User: The target is large ribosomal subunit protein bL21 from the FCB group.

Target sequence: MYAIVEIAGQQFKVEKDQNLFVHRLNAHNEGESLSFDKVLLVDNGGNVKVGTPTVEGAKVTATVLEHLKGDKVIVFKKKRRKGYQKQNGHRQQFTKIKIDGITA

Starting minibinder sequence: MIVEEEEFEFEGFKVRVFILKDGNLWFLAKNPKGIFIFIMLTYDSKSDYYILRYLVSNDDKGEQNQLFLPPKVSKEKIFEEIKEILKEYQ

Co-folded model of the target and the binder:
């Protein structure tokens, strides 16, 4: 089971127990539990629910692990040769979160 | 709302296409190497172009989800752009 969720303006594929690096969540402290309700899609074993624009009643719960500065994110990146826009600025600030679960 | 759903295979990917009520298209593509691609194709009526966004995930490699922001895509080249994205990760 996975979901596509929007966190801090960016979309992520998430599964339970996954760690993610998102744009810094300034309103939340390390160890704090969060829920994200901007769930665009939930796929449960091939049974896909698509949002309009979000899946009603769906949420993703997570725990803030740490706030980070700089480029310490391991990212699989492959630019297309034409028309790619850089999304990274200098000194980006990130929050590492653990996905605790998906409610759908 | 999903209006129509289609499925096909291309370059080793099993692709599901969701045609949404607003005319947007969402693609879910998976291959045997564990590559996952989610494509959002949004019609921008002001520019008369499609905006194509996609993310790529590789399960089990410690990779993060990413959103790539490719250029605006004309109606005539939409399918070619999607094919090129899939070929890049096959």
């Amino acid at each position: 089971m996975y979901a596509i969720v929007e966190i801090a303006g960016q979309q992520f594929k998430v599964e339970k127990d996954q760690n993610l690096f998102v744009h810094r969540l300034n309103a939340h402290n390390e160890g704090e539990s969060l829920s994200f309700d901007k769930v665009l899609l939930v796929d449960n074993g091939g049974n896909v629910k698509v949002g309009t624009p979000t899946v009603e009643g769906a949420k993703v719960t997570a725990t803030v692990l740490e706030h980070l500065k700089g480029d310490k994110v391991i990212v699989f990146k492959k630019k297309r040769r034409k028309g790619y826009q850089k999304q990274n600025g200098h000194r980006q600030q990130f929050t590492k979160i653990k996905i605790d679960g998906i409610t759908a | 709302m999903i209006v129509e759903e289609e499925e096909f295979e291309f370059e080793g990917f099993k692709v599901r296409v969701f045609i949404l009520k607003d005319g947007n298209l969402w693609f879910l593509a998976k291959n045997p190497k564990g590559i996952f691609i989610f494509i959002m194709l949004t019609y921008d009526s002001k520019s008369d172009y499609y905006i194509l966004r996609y993310l790529v995930s590789n399960d089990d490699k410690g990779e993060q989800n990413q959103l790539f922001l490719p250029p605006k895509v004309s109606k005539e080249k939409i399918f070619e752009e999607i094919k090129e994205i899939l070929k890049e990760y096959q």

Reply: All structures and binding outcomes here are predictions, with no experiments behind them.

User: Does L28G bring about stronger binding than that of the starting design?

Reply: No, predicted binding weakens sharply. L28, on the binder's third strand, rests against target L41, and with glycine there the binder cannot be placed with confidence. Removing the side chain probably costs a hydrophobic contact and may also loosen the strand. The starting design remains the running best.

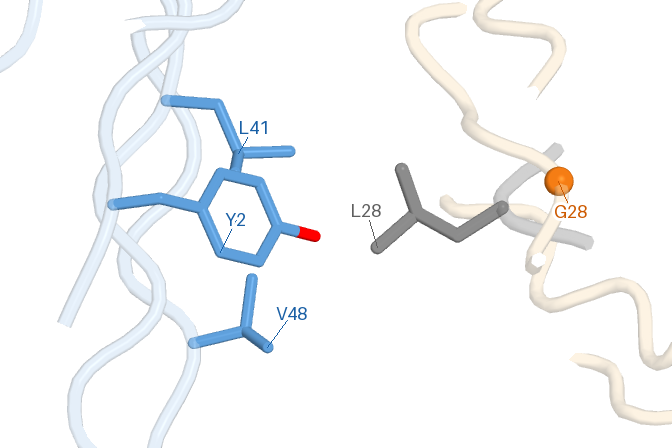
L28G near target Y2, L41 and V48, with the old side chain in gray, the new residue in orange and target residues in blue. The close-ups each come from a single predicted structure, whose polar contacts are dashed; the text goes by what most predictions agree on, which may be fewer bonds.

User: How would binding shift if the binder took on L67N and K72R?

Reply: It is predicted to strengthen. In a binder loop, L67 grazes target Q10, Q11 and Q87, while N67 grazes F76. Position 72, on the sixth strand, has no lasting contact either way. The binder repositions, and its Q64 and Q66 gain hydrogen bonds to the backbone of target K13 and Q11, which may outweigh some lost packing. Neither edit can be credited alone, and both carry forward.

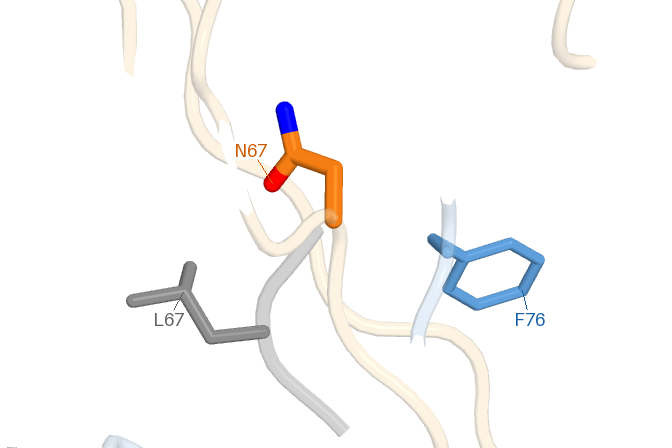
L67N near target F76, with the old binder laid onto the new pose.

User: Does the binder bind the target better with V56I and N65D?

Reply: No, the prediction is about the same. On the fifth strand, I56 reaches target F76, where valine has no stable contact. Loop residue 65 only skims the region around F76 as either asparagine or aspartate. Binder L55 loses target Q11, perhaps offsetting the packing gained elsewhere. Neither edit is kept.

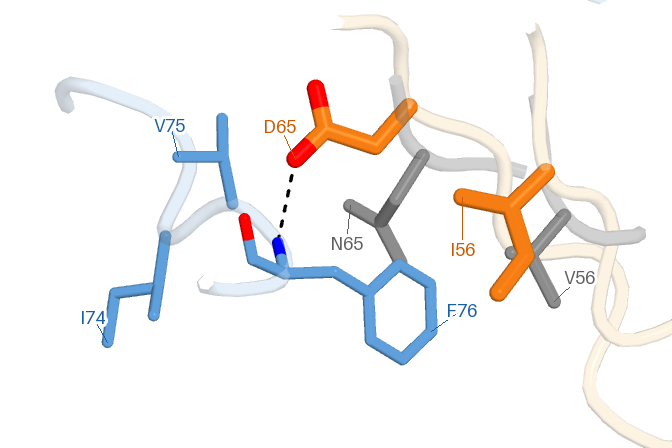
N65D and V56I beside target I74, V75 and F76.

User: Would the candidate with N65Q and P71D outcompete the running best for the target?

Reply: Yes, it is predicted to. Where N65 only brushes target I74 and F76, Q65 settles against F12, K13 and L20 and hydrogen-bonds to the K13 backbone. The pose changes, and binder N67 bonds to the backbone of target Q11, while the bonds from binder Q64 and Q66 disappear. Position 71 goes from no stable contact to grazing target K82. Glutamine's extra reach is a plausible explanation, though the edits are not separated. Both join the running best.

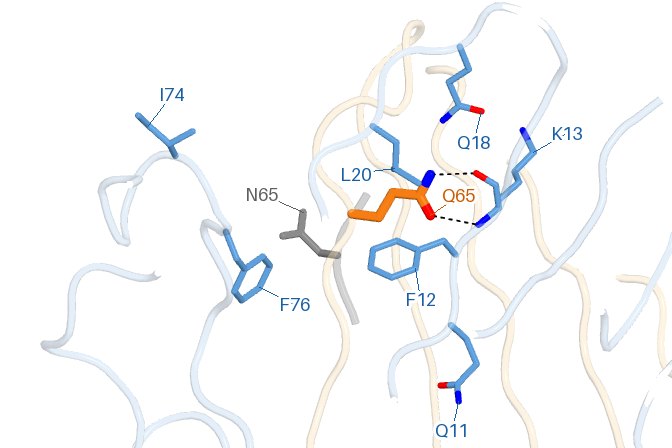
N65Q among target Q11, F12, K13, L20, I74 and F76.

User: Do I2K and E81M bring about stronger binding than that of the running best?

Reply: No, computed binding roughly matches it. Near the binder's N-terminus, K2 gives up isoleucine's contact with target V50. On the helix, M81 replaces a salt bridge to target R81 with a glancing touch. Both contacts seem dispensable, although new packing between binder M40 and target L40 may compensate. The edits are set aside.

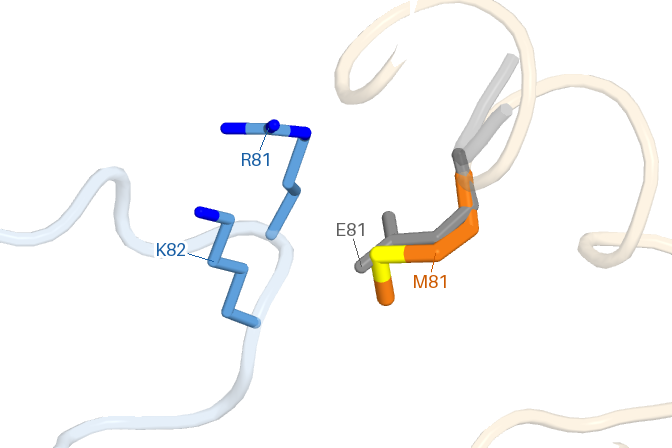
E81M beside target R81 and K82.

User: How would binding shift with M1H and E63Q?

Reply: It is expected to weaken. M1 lies against target T52, which H1 hardly reaches. In the binder loop, Q63 still sits against target N19 and F21, but lacks the backbone-to-backbone hydrogen bond that E63 makes with F21. A side-chain change may thus disturb how the loop's backbone lines up, though either edit could be responsible. Neither is kept.

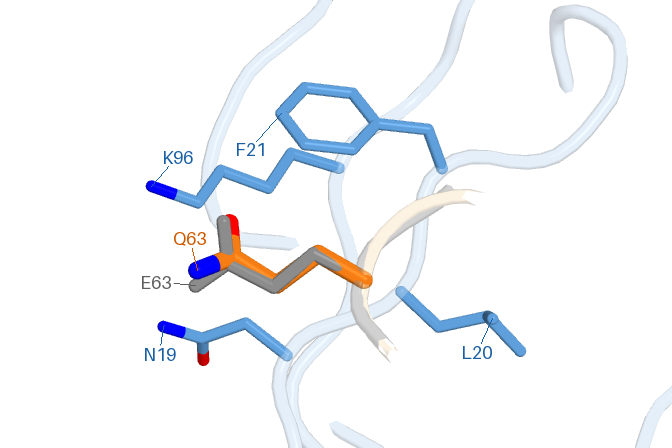
E63Q beside target N19, L20, F21 and K96.

User: Does the binder bind better with F36Y and Y54E?

Reply: No, it binds worse in the prediction. F36, on the fourth strand, contacts target Y2, I4 and K13, whereas Y36 loses I4. On the fifth strand, position 54 trades packing against target R81 for a salt bridge with R80, and the binder moves. The added hydroxyl at 36 may suit this largely nonpolar spot poorly, but losing the ring at 54 could also matter. The running best stands.

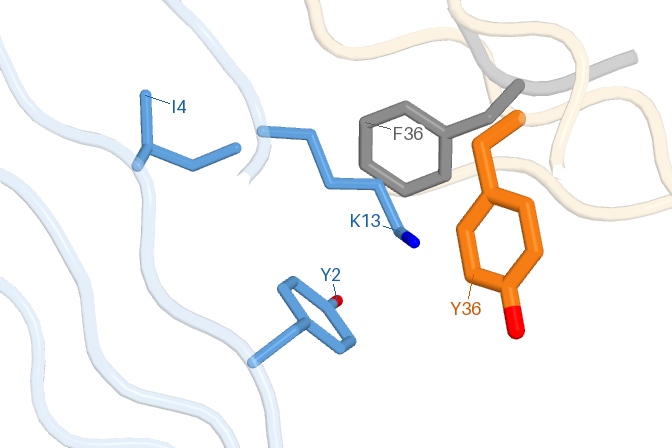
F36Y beside target Y2, I4 and K13.

User: Would the M1Q candidate outcompete the running best?

Reply: Plausibly not; the predictions look evenly matched. Q1 lies against target T52 just as methionine does, suggesting that this terminal spot accepts a flexible polar side chain too. Binder D71 and E81 gain salt bridges to target R80 and binder E88 loses target K78, with no clear net benefit. M1 stays.

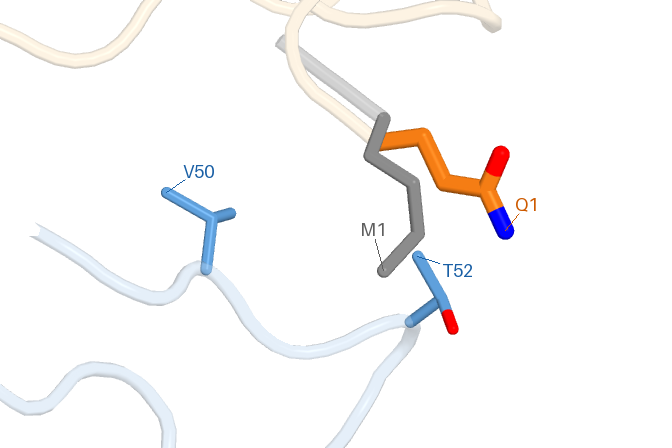
M1Q beside target V50 and T52.

User: Does E63D bring about stronger binding?

Reply: No, modelled binding stays level with the running best. Aspartate preserves both the packing against target N19 and F21 and the backbone hydrogen bond with F21. A shorter side chain of the same charge apparently supports the same loop arrangement. E63 is retained.

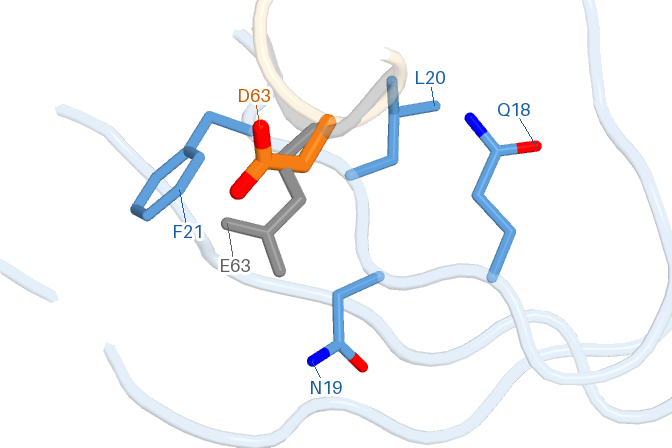
E63D beside target Q18, N19, L20 and F21.

User: How would binding shift if the binder took on E63I?

Reply: It is predicted to weaken. I63 leaves target N19 and F21, losing the backbone bond, and only skims I74 and F76. As the pose changes, binder Q64 takes over from Q65 at target F12 and the K13 backbone. A branched, nonpolar residue at 63 seems to favor a less useful alignment of the loop, and the edit is dropped.

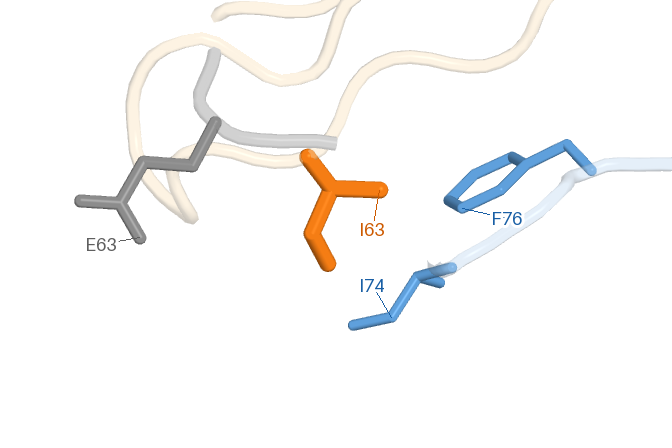
E63I near target I74 and F76, with the old binder laid onto the new pose.

User: Does the binder bind the target better with M40K?

Reply: No, predicted binding is worse. M40, on the fourth strand, rests on target Q11, while K40 makes only faint contact with Q11 and L40. The binder also moves, and its Q65 loses target F12 and the bond to K13. That disturbance of the loop may matter more than the charge itself. M40 stays.

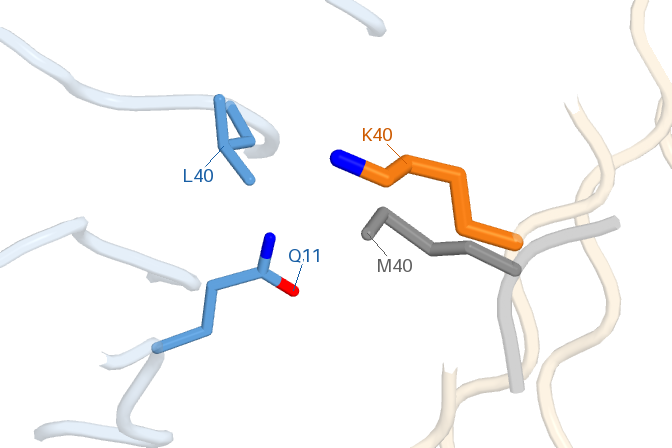
M40K beside target Q11 and L40.

User: Would the Q64V candidate outcompete the running best?

Reply: Yes, it is expected to. In the loop, Q64 touches target F21 and I74, and V64 keeps only F21. No new contact explains the gain. A compact hydrophobic side chain may suit the aromatic ring better, or valine's branching may steady the loop. Q64V carries forward.

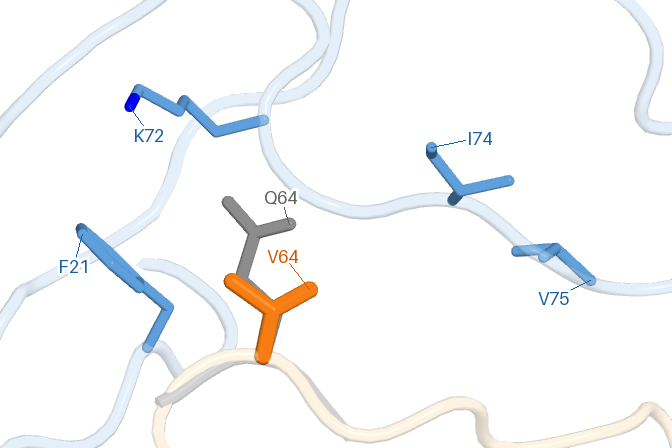
Q64V among target F21, K72, I74 and V75.

User: Do L28N and E84I bring about stronger binding than that of the running best?

Reply: No, computed binding is much weaker. N28 gains a hydrogen bond to target Y2 but gives up leucine's packing against L41. On the helix, position 84 goes from no lasting contact to brushing target R81. The edits are not separated, but the result echoes L28G and suggests that a hydrogen bond is a poor substitute for hydrophobic bulk at 28. Both are discarded.

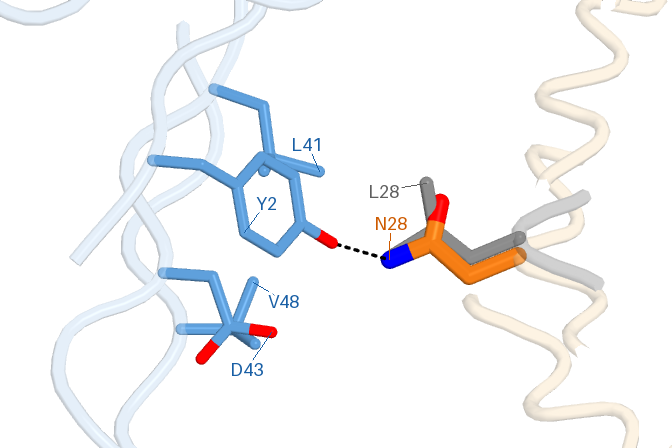
L28N among target Y2, L41, D43 and V48.

User: How would binding shift with F38D?

Reply: It is predicted to weaken greatly. F38, on the fourth strand, presses against target I4, while D38 scarcely reaches I4 and Q11. The edit removes a large nonpolar surface and puts a charge by a hydrophobic patch, where shedding water is probably costly. F38 stays.

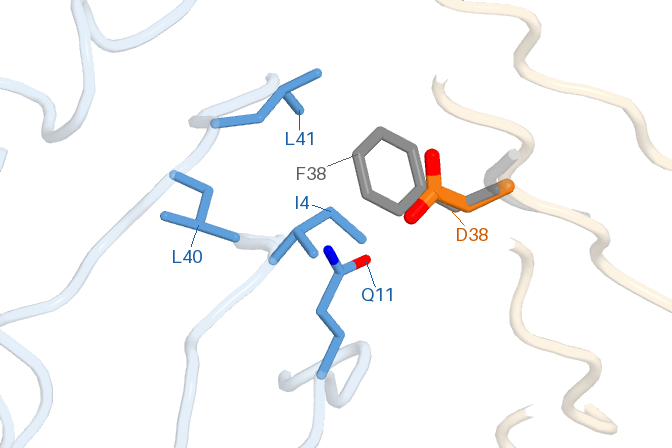
F38D among target I4, Q11, L40 and L41.

User: Does the binder bind better with F36L and L69Y?

Reply: No, modelled binding is worse. L36 keeps target Y2 and K13 but loses I4. In the loop, Y69 lies against target K78, where leucine only grazes K77. Binder L20 and W26 also lose packing against target V50 and L41, despite gains elsewhere. Both replacements of F36 lose I4, hinting that this contact matters, though each comes with a second edit. The running best is unchanged.

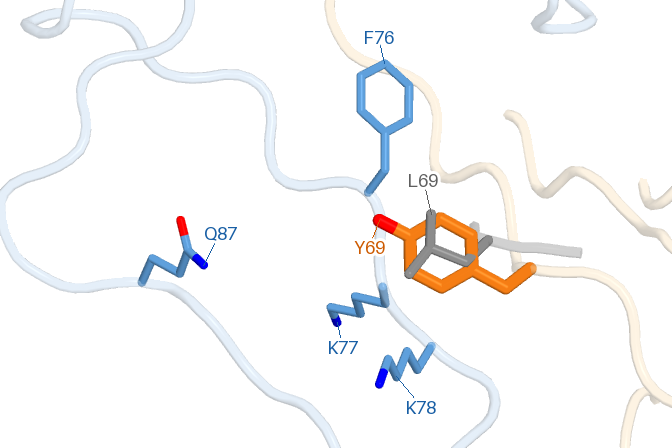
L69Y among target F76, K77, K78 and Q87.

User: Would the F38Y candidate outcompete the running best?

Reply: No, it is predicted to lose by a wide margin. Y38 meets target I4 just as phenylalanine does, so the contacts do not explain the drop. One possibility is that the hydroxyl sits in a tight, nonpolar space without a hydrogen-bond partner. F38 is retained.

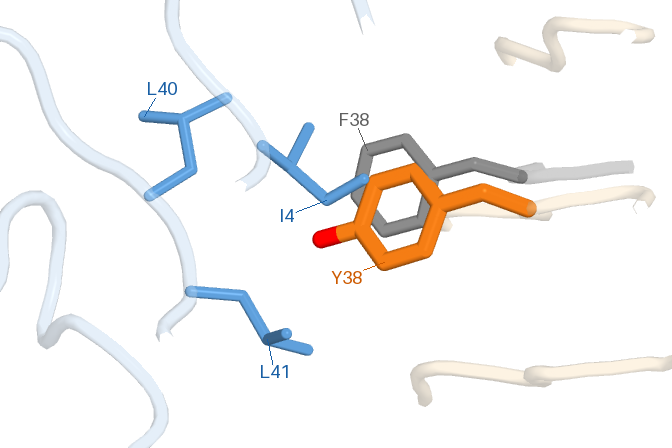
F38Y beside target I4, L40 and L41.

User: Do Q65F and F68L bring about stronger binding?

Reply: No, predicted binding falls steeply. F65 abandons glutamine's place at target F12, K13 and L20, including the backbone bond, and lies against V75 and Y84 instead. L68 loses the contact F68 makes with target K77. The binder repositions, and its G62 and E63 lose their bonds to target Q18 and F21. The loop appears to come away from this part of the target, though the blame cannot be divided between the edits. Neither is kept.

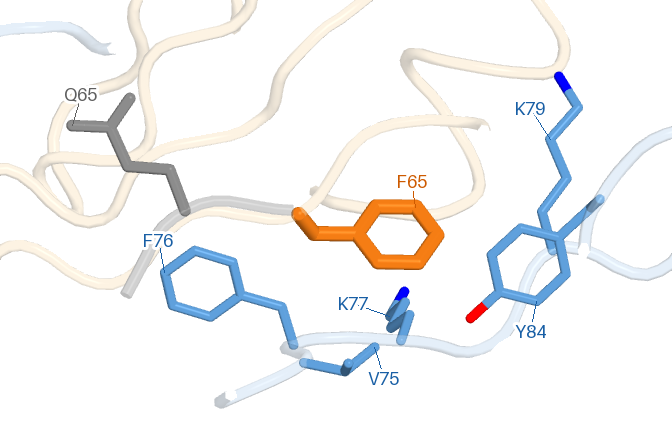
Q65F near target V75, F76, K77, K79 and Y84, with the old binder laid onto the new pose.

User: How would binding shift if the binder took on M40R?

Reply: It is expected to stay about the same. M40 sits against target Q11 and L40, and R40 touches both only lightly. Unlike lysine in the earlier running best, arginine leaves the pose in place, so a positive charge here seems tolerable without being helpful. The edit is not adopted.

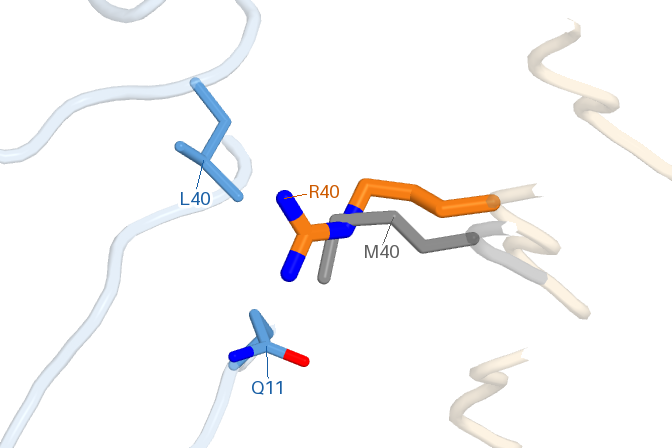
M40R beside target Q11 and L40.

User: Which design comes out best overall?

Reply: It is the one carrying Q64V, N65Q, L67N, P71D and K72R. It is predicted to bind far better than the start, with a confidently modelled interface.

Final sequence: MIVEEEEFEFEGFKVRVFILKDGNLWFLAKNPKGIFIFIMLTYDSKSDYYILRYLVSNDDKGEVQQNFLPDRVSKEKIFEEIKEILKEYQ

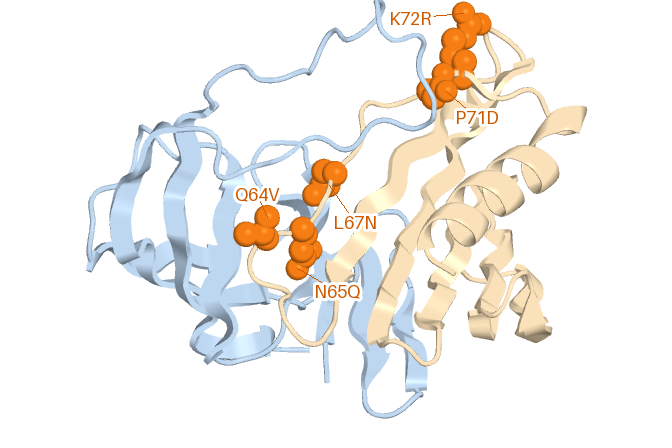
The whole final complex, with the target in pale blue, the binder in pale orange and side chains that differ from the start as orange spheres.

User: What does this target want from a binder?

Reply: The predictions favor a hydrophobic sheet face covering target I4, L40, L41, V48 and V50. The clearest preferences are binder L28 against target L41 and binder F38 against target I4, supported by binder F18, L20, W26 and F36.

They also favor a binder loop that hydrogen-bonds to the target's backbone. That means an acidic residue at 63 and valine at 64 beside target F21, glutamine at 65 reaching target K13, and asparagine at 67 at target Q11, although the evidence for 65 and 67 comes from paired edits.

The changes to avoid, by these predictions, are glycine or a small polar residue at 28, an acid or even an added hydroxyl at 38, and edits that displace the loop, such as isoleucine at 63, lysine at 40 and possibly phenylalanine at 65. Extra salt bridges to target R80 show no predicted benefit.